User: An arginine juts from a helix at this site on a DsbA family protein from Enterobacterales. What does a 68-residue minibinder need to fit there?

Target: MAASGLKVSQQAKTDNAIGFSTGDKPSKSYSPSTDSERIYGNPDAQFYVIEYSDFECPYCKTHFPQMMDLVDSSSGNIAMVFKHVPVHGQSSRTESLASECAAEQGGNPAFYKMARAIFADTRSDGHGLATPLDKLAENNGLDGQRIIECVNAARPSAKIAEDVKEAARLNIQQTPANIVVHGDKSAMVQGSVNGTGLMQMMAQLAQGGEK

Starting binder: MKKWELLAPLPRAVPDKPDRIEIIAYFFQDEDGNYRIEYSQDATEDDLKEFLELIKQFLGIDLELEEN

Predicted complex (target, then binder):
């Protein structure tokens, strides 16, 4: 298999050439693995919020700490999962890599501490971090040189690529996008949603099983 | 039997709408084994350069644009 045969071609409307489908929900009861999924909160929570997000999206920047506050105030009833959709160029890709490289050092707690730090530090809209990445990592308890080496090697790239494929399969066209999951049921909202809106979605899912 | 294999959707942020995403290209391997990008007529030269960097960084495949 050689790249030497690459041709760049243009086709009108390729979005329906492959069977991308929307509305797919988790099969059976949703139970993400702490080893492979970026979980914040109680892994046994009755509700999950799966958030598809881009560190360089200004709406994601505003929304992320609100989601962490919701989880923190839920007494273990709500957990979240983060999924990457880095579409604002190299800054988005570097920041997604950096957050996953933090998980390499310290698991999901390190991921979320670093993700909060990245969202707080970025200038947004593709302009990237104001603080050098290694210093930002060190300010958050990580080995900054190891973060840089991991990012330059793109070590967690497969995880991020799979998240992008998942977002495409779900027809996610706006960030942040959130899927609320209760057992084997789910509902999606694309665009920022406040805690009241998420709680209403959760209430609807908890009631729907009786019909 | 030869088949097309989709390797990745190629999303971008919608210009001037920083929260909006569209998939305007697909990266795949054609039936002869060659790598191809099929893209919307709305795709710009900058979009294509960005997609090549994304493919290199996230999929590990170093591609060159074909010259005329």

Model: That residue, target Arg93, meets the binder's helix, while the binder's strands and loops reach target Val87, Ala168 and Gln173 to Thr175. All structures and binding changes here come from computation, not measurement.

User: Taking the starting binder as the current lead, what do Ala13Lys and Glu38Gln do?

Model: They bring a predicted loss. These strand residues originally rest against the target, Ala13 at Val87 and His88, Glu38 at Gln11. The variant cannot be placed reliably, so the cause is unclear.

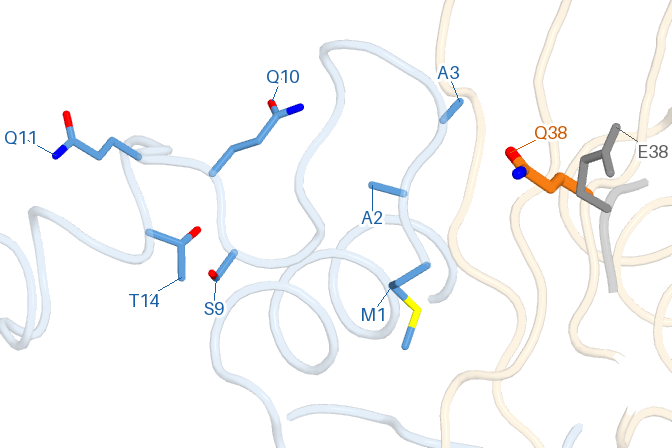
Glu38Gln, old side chain gray and new orange, with target Ser9, Gln10 and Gln11 in blue. The close-ups each come from a single predicted structure, whose polar contacts are dashed; the text goes by what most predictions agree on, which may be fewer bonds.

User: And Arg12Glu, on the first strand?

Model: It is predicted to bind more weakly. Arg12 only grazes target Val87, while glutamate finds no lasting partner and the binder sits differently. Charge reversal may matter, but the contacts don't explain it.

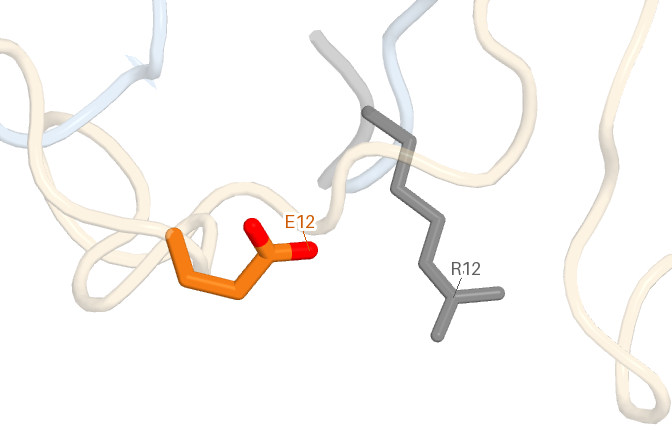
Arg12Glu, with the old binder overlaid on the new pose and no target residue close enough to show.

User: What about Tyr26Thr with Phe58Trp?

Model: The predicted loss is large. Tyr26 lies against target Phe20, and helical Phe58 nestles among target Pro86, Arg93, Leu97, Ser157 and Ile160. Tryptophan may be too bulky, though no dependable structure emerges and threonine could contribute.

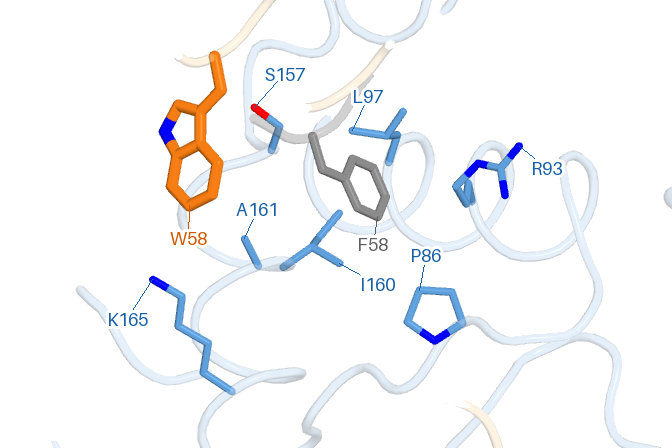
Phe58Trp on the earlier pose, among target Pro86, Arg93, Leu97 and Ile160.

User: Suppose those mutations are Tyr26Lys and Phe58Glu?

Model: Predicted binding is about level, so the current lead stays. Lys26 keeps target Phe20, adds Ile18 and hydrogen-bonds to the Ala17 backbone. Glu58 trades hydrophobic packing for a salt bridge with target Arg93, while binder Glu50 loses its own. These exchanges may cancel.

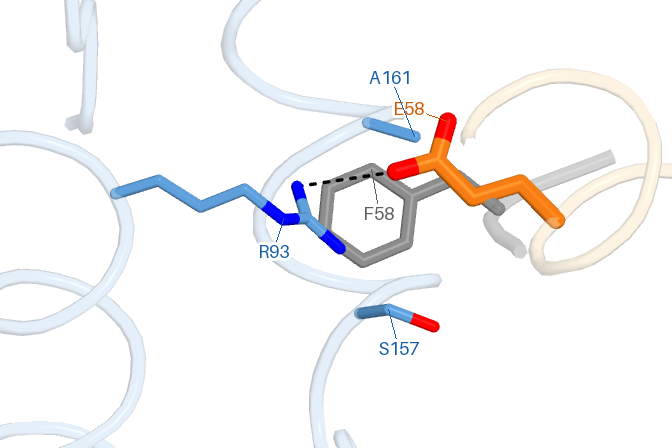
Phe58Glu with target Arg93, Ser157 and Ala161, the old binder overlaid on the new pose.

User: And Phe58Glu paired with Asp19His?

Model: That makes a far poorer predicted binder, with no trustworthy placement. Loop residue Asp19 touches target Tyr59 and hydrogen-bonds with Gln174 and the Thr175 backbone. Since Glu58 is tolerated alongside Lys26, suspicion falls on the bulkier histidine, though it is not tested alone.

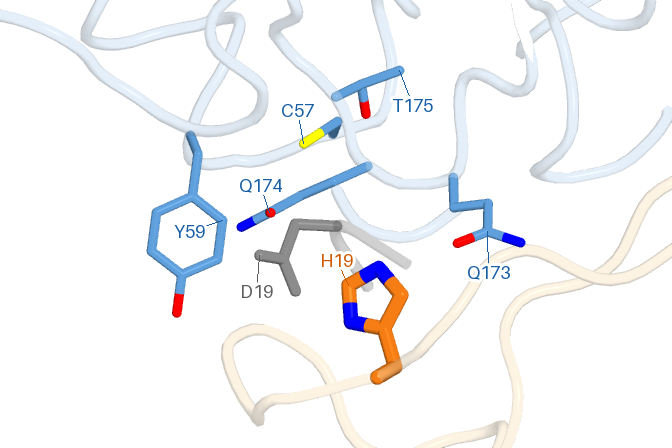
Asp19His on the earlier pose, near target Tyr59, Gln174 and Thr175.

User: How do Ile21Phe and Tyr26Glu fare on the second strand?

Model: They are predicted to diminish binding. Ile21 fits among target Val85, Val87 and Thr175 and pairs backbones with Gln173. A ring might crowd that space, or Glu26 might suit target Phe20 poorly; the variant's position is too uncertain to tell.

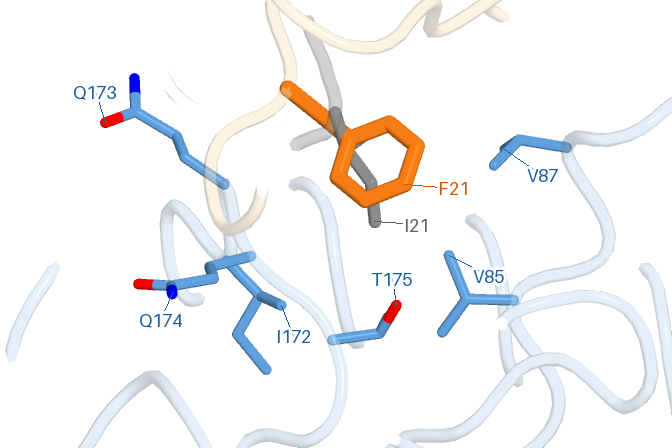
Ile21Phe on the earlier pose, among target Val85, Val87, Gln173 and Thr175.

User: What does Arg20Asp do alone?

Model: It causes a large predicted loss. Loop residue Arg20 leans on target Gln174, and the variant has no convincing bound arrangement. A short acid beside binder Asp19 may sacrifice packing and unsettle the loop.

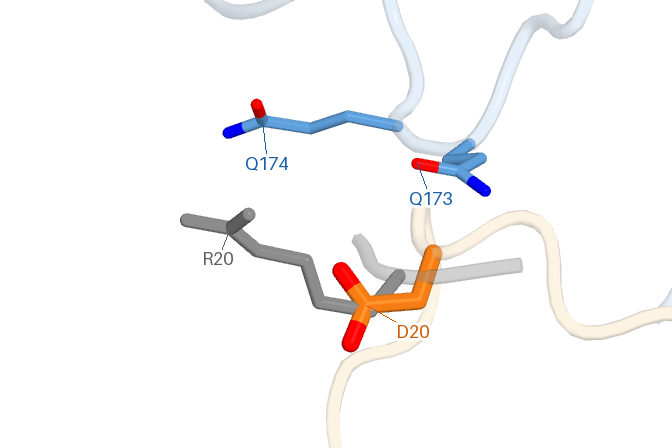
Arg20Asp on the earlier pose, beside target Gln173 and Gln174.

User: And the trial of Ala8Arg with Glu38Ser?

Model: This variant is predicted to bind more weakly. Ala8 brushes target Lys165, and Glu38 meets target Gln11. Without a reliable new structure, those modest contacts offer no explanation.

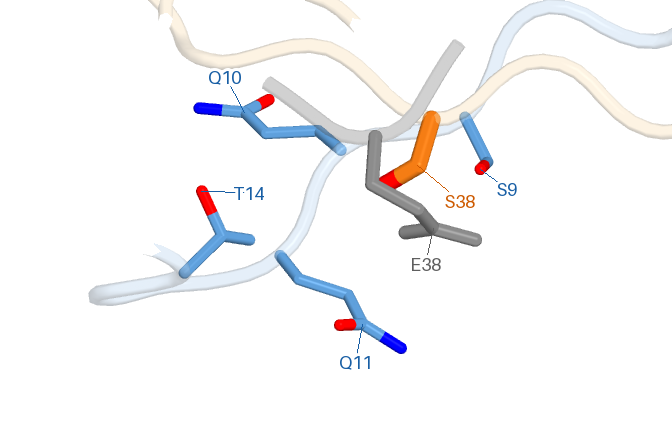
Glu38Ser on the earlier pose, near target Ser9, Gln10 and Gln11.

User: What happens with Ile23Tyr, on the second strand?

Model: It is predicted to boost binding and becomes the current lead. Isoleucine touches target Ala168; tyrosine keeps that, adds Ile172 and hydrogen-bonds to the backbones of Ala167 and Ile172. Its own backbone bonds to target Thr14. A ring tipped with a hydroxyl seems to suit this partly polar patch, even though binder Tyr26 leaves target Phe20.

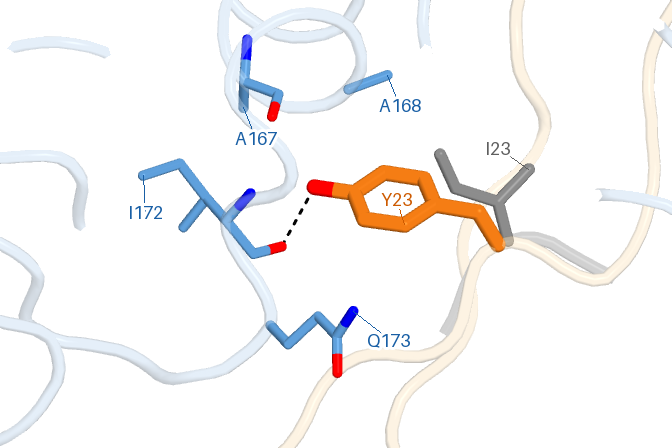
Ile23Tyr with target Ala167, Ala168 and Ile172.

User: How about Glu66Trp, in the tail?

Model: Predicted binding hardly moves, and the mutation is dropped. Glu66 touches target Lys7, whereas tryptophan holds no stable contact, suggesting this position contributes little.

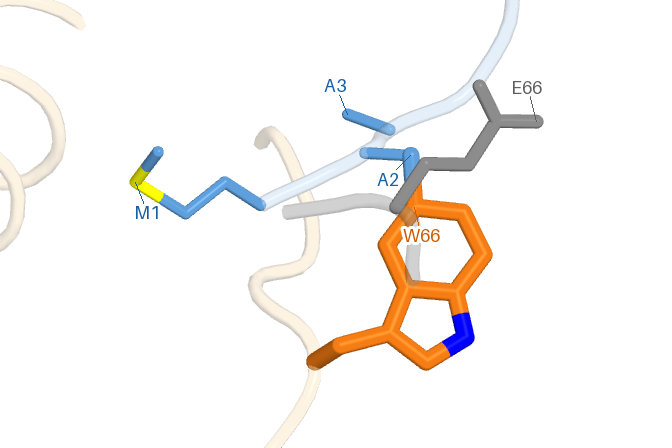
Glu66Trp near target Met1, Ala2 and Ala3, the old binder overlaid on the new pose.

User: And Pro9Trp with Tyr39His?

Model: Together they give a large predicted loss. Trp9 keeps proline's target partners Lys165 and Ala168 but loses Val164. His39 gives up tyrosine's packing along target Val8 to Gln10 and its backbone pairing with Gln11. The binder shifts, and either mutation could be responsible.

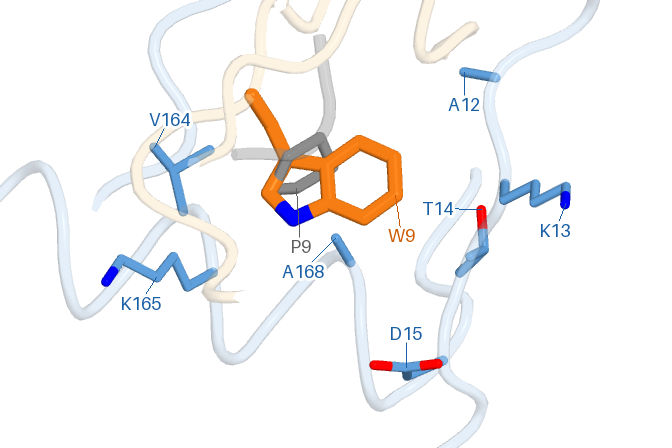
Pro9Trp with target Val164, Lys165 and Ala168.

User: What follows from Glu50Tyr and Glu64Leu?

Model: The design is predicted to bind far more weakly. Helical Tyr50 touches target Arg93 but cannot replace glutamate's salt bridge, and binder Gln57 and Phe58 lose target Leu97. Position 64 skims the target either way, so a disturbed helix interface seems the likelier cause.

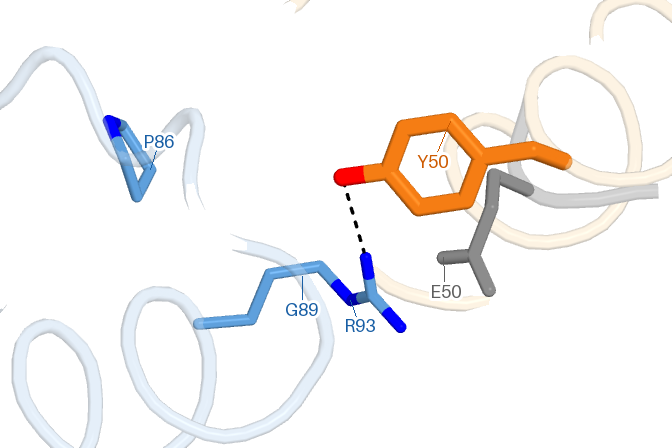
Glu50Tyr with target Pro86, Gly89 and Arg93.

User: What about Ala8Ser with Tyr35Ser?

Model: This is a better predicted binder, and both mutations carry forward. Position 8 still just brushes target Lys165, while Ser35 loses tyrosine's faint contact with target Gly5 and Lys7. The binder shifts, but these contacts don't account for the gain.

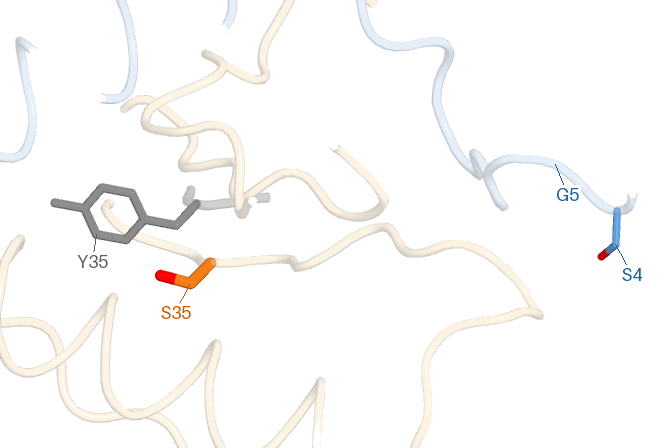
Tyr35Ser near target Ser4 and Gly5.

User: And Pro9Val with Asp19Asn?

Model: The pair yields a predicted gain and joins the current lead. Val9 retains only target Val164, while Asn19 preserves aspartate's hydrogen bonds to target Gln174 and Thr175. As the binder resettles, its Leu6 gains target Lys165 and its Pro11 gains target Val85, though its Pro18 loses target Pro58 and His88. Valine may favor a more regular strand, but neither mutation can take sole credit.

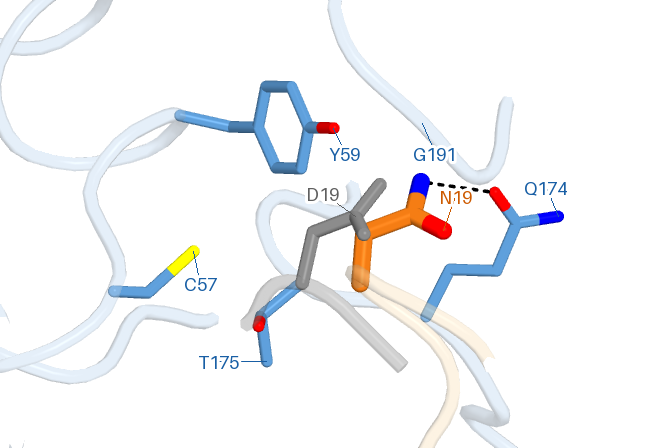
Asp19Asn with target Tyr59, Gln174 and Thr175.

User: How do Ala13His and Ser35Trp compare?

Model: Predicted binding is essentially unchanged, so neither is kept. His13 matches alanine's contacts with target Val87 and His88. Ser35 pairs backbones with target Gly5 and Lys7 in the current lead; tryptophan loses this, with no evident net cost.

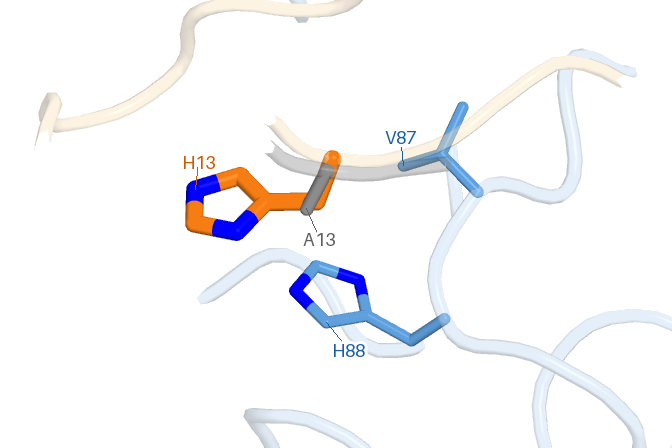
Ala13His beside target Val87 and His88.

User: What do Leu6Lys and Asp62Pro do?

Model: They are predicted to diminish binding sharply. Lys6 keeps the backbone hydrogen bond to target Lys165 but loses leucine's packing there, perhaps through charge repulsion. Pro62 loses a glancing contact with target Met1 and could also distort its loop.

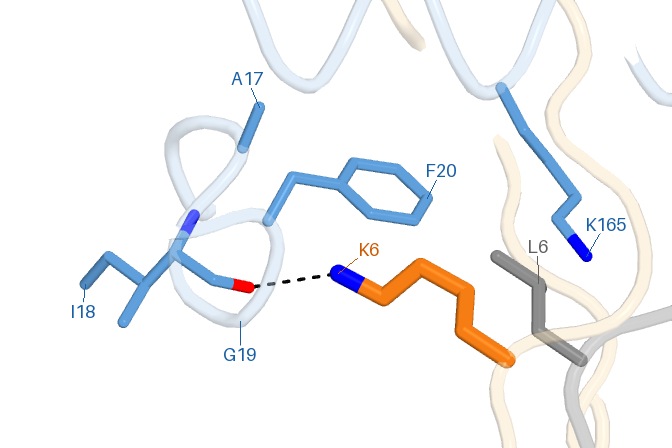
Leu6Lys with target Ile18, Phe20 and Lys165.

User: Which design comes out best overall?

Model: The one carrying Ala8Ser, Pro9Val, Asp19Asn, Ile23Tyr and Tyr35Ser, which is predicted to bind far more tightly than the start, with a confidently modelled interface.

Final binder: MKKWELLSVLPRAVPDKPNRIEYIAYFFQDEDGNSRIEYSQDATEDDLKEFLELIKQFLGIDLELEEN

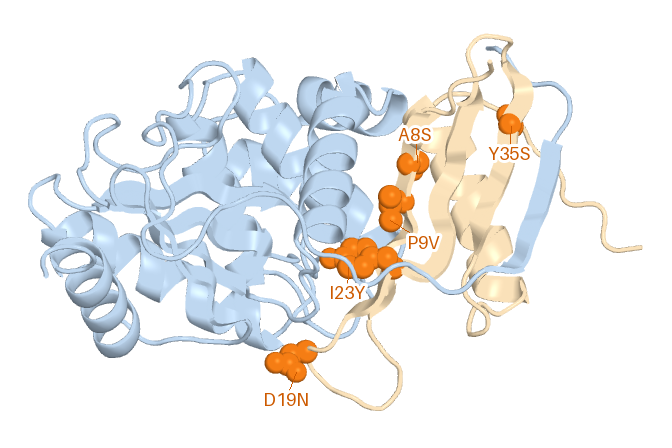
The whole complex, target pale blue and binder pale orange, with side chains changed from the start as orange spheres.

User: So what does this target want?

Model: The predictions favor tyrosine at binder position 23, combining packing with hydrogen bonds to the target backbone, the only gain traced to a single mutation. They also favor nonpolar Leu6, Val9, Pro11 and Ile21 against the target surface around Val87, Val164 and Lys165, and compact, polar Asn19 followed by Arg20 at target Gln174. Binder Ser35, Ile37 and Tyr39 pair backbones with the target's N-terminal strand, while binder Glu50, Gln57 and Phe58 offer target Arg93 an acid, a hydrogen bond and a ring.

The predictions disfavor acids in place of binder Arg12 or Arg20. Less certainly, because the mutations come in pairs, they argue against bulkier rings at 9, 19, 21 and 58, lysine at 6, and giving up Tyr39 or Glu50.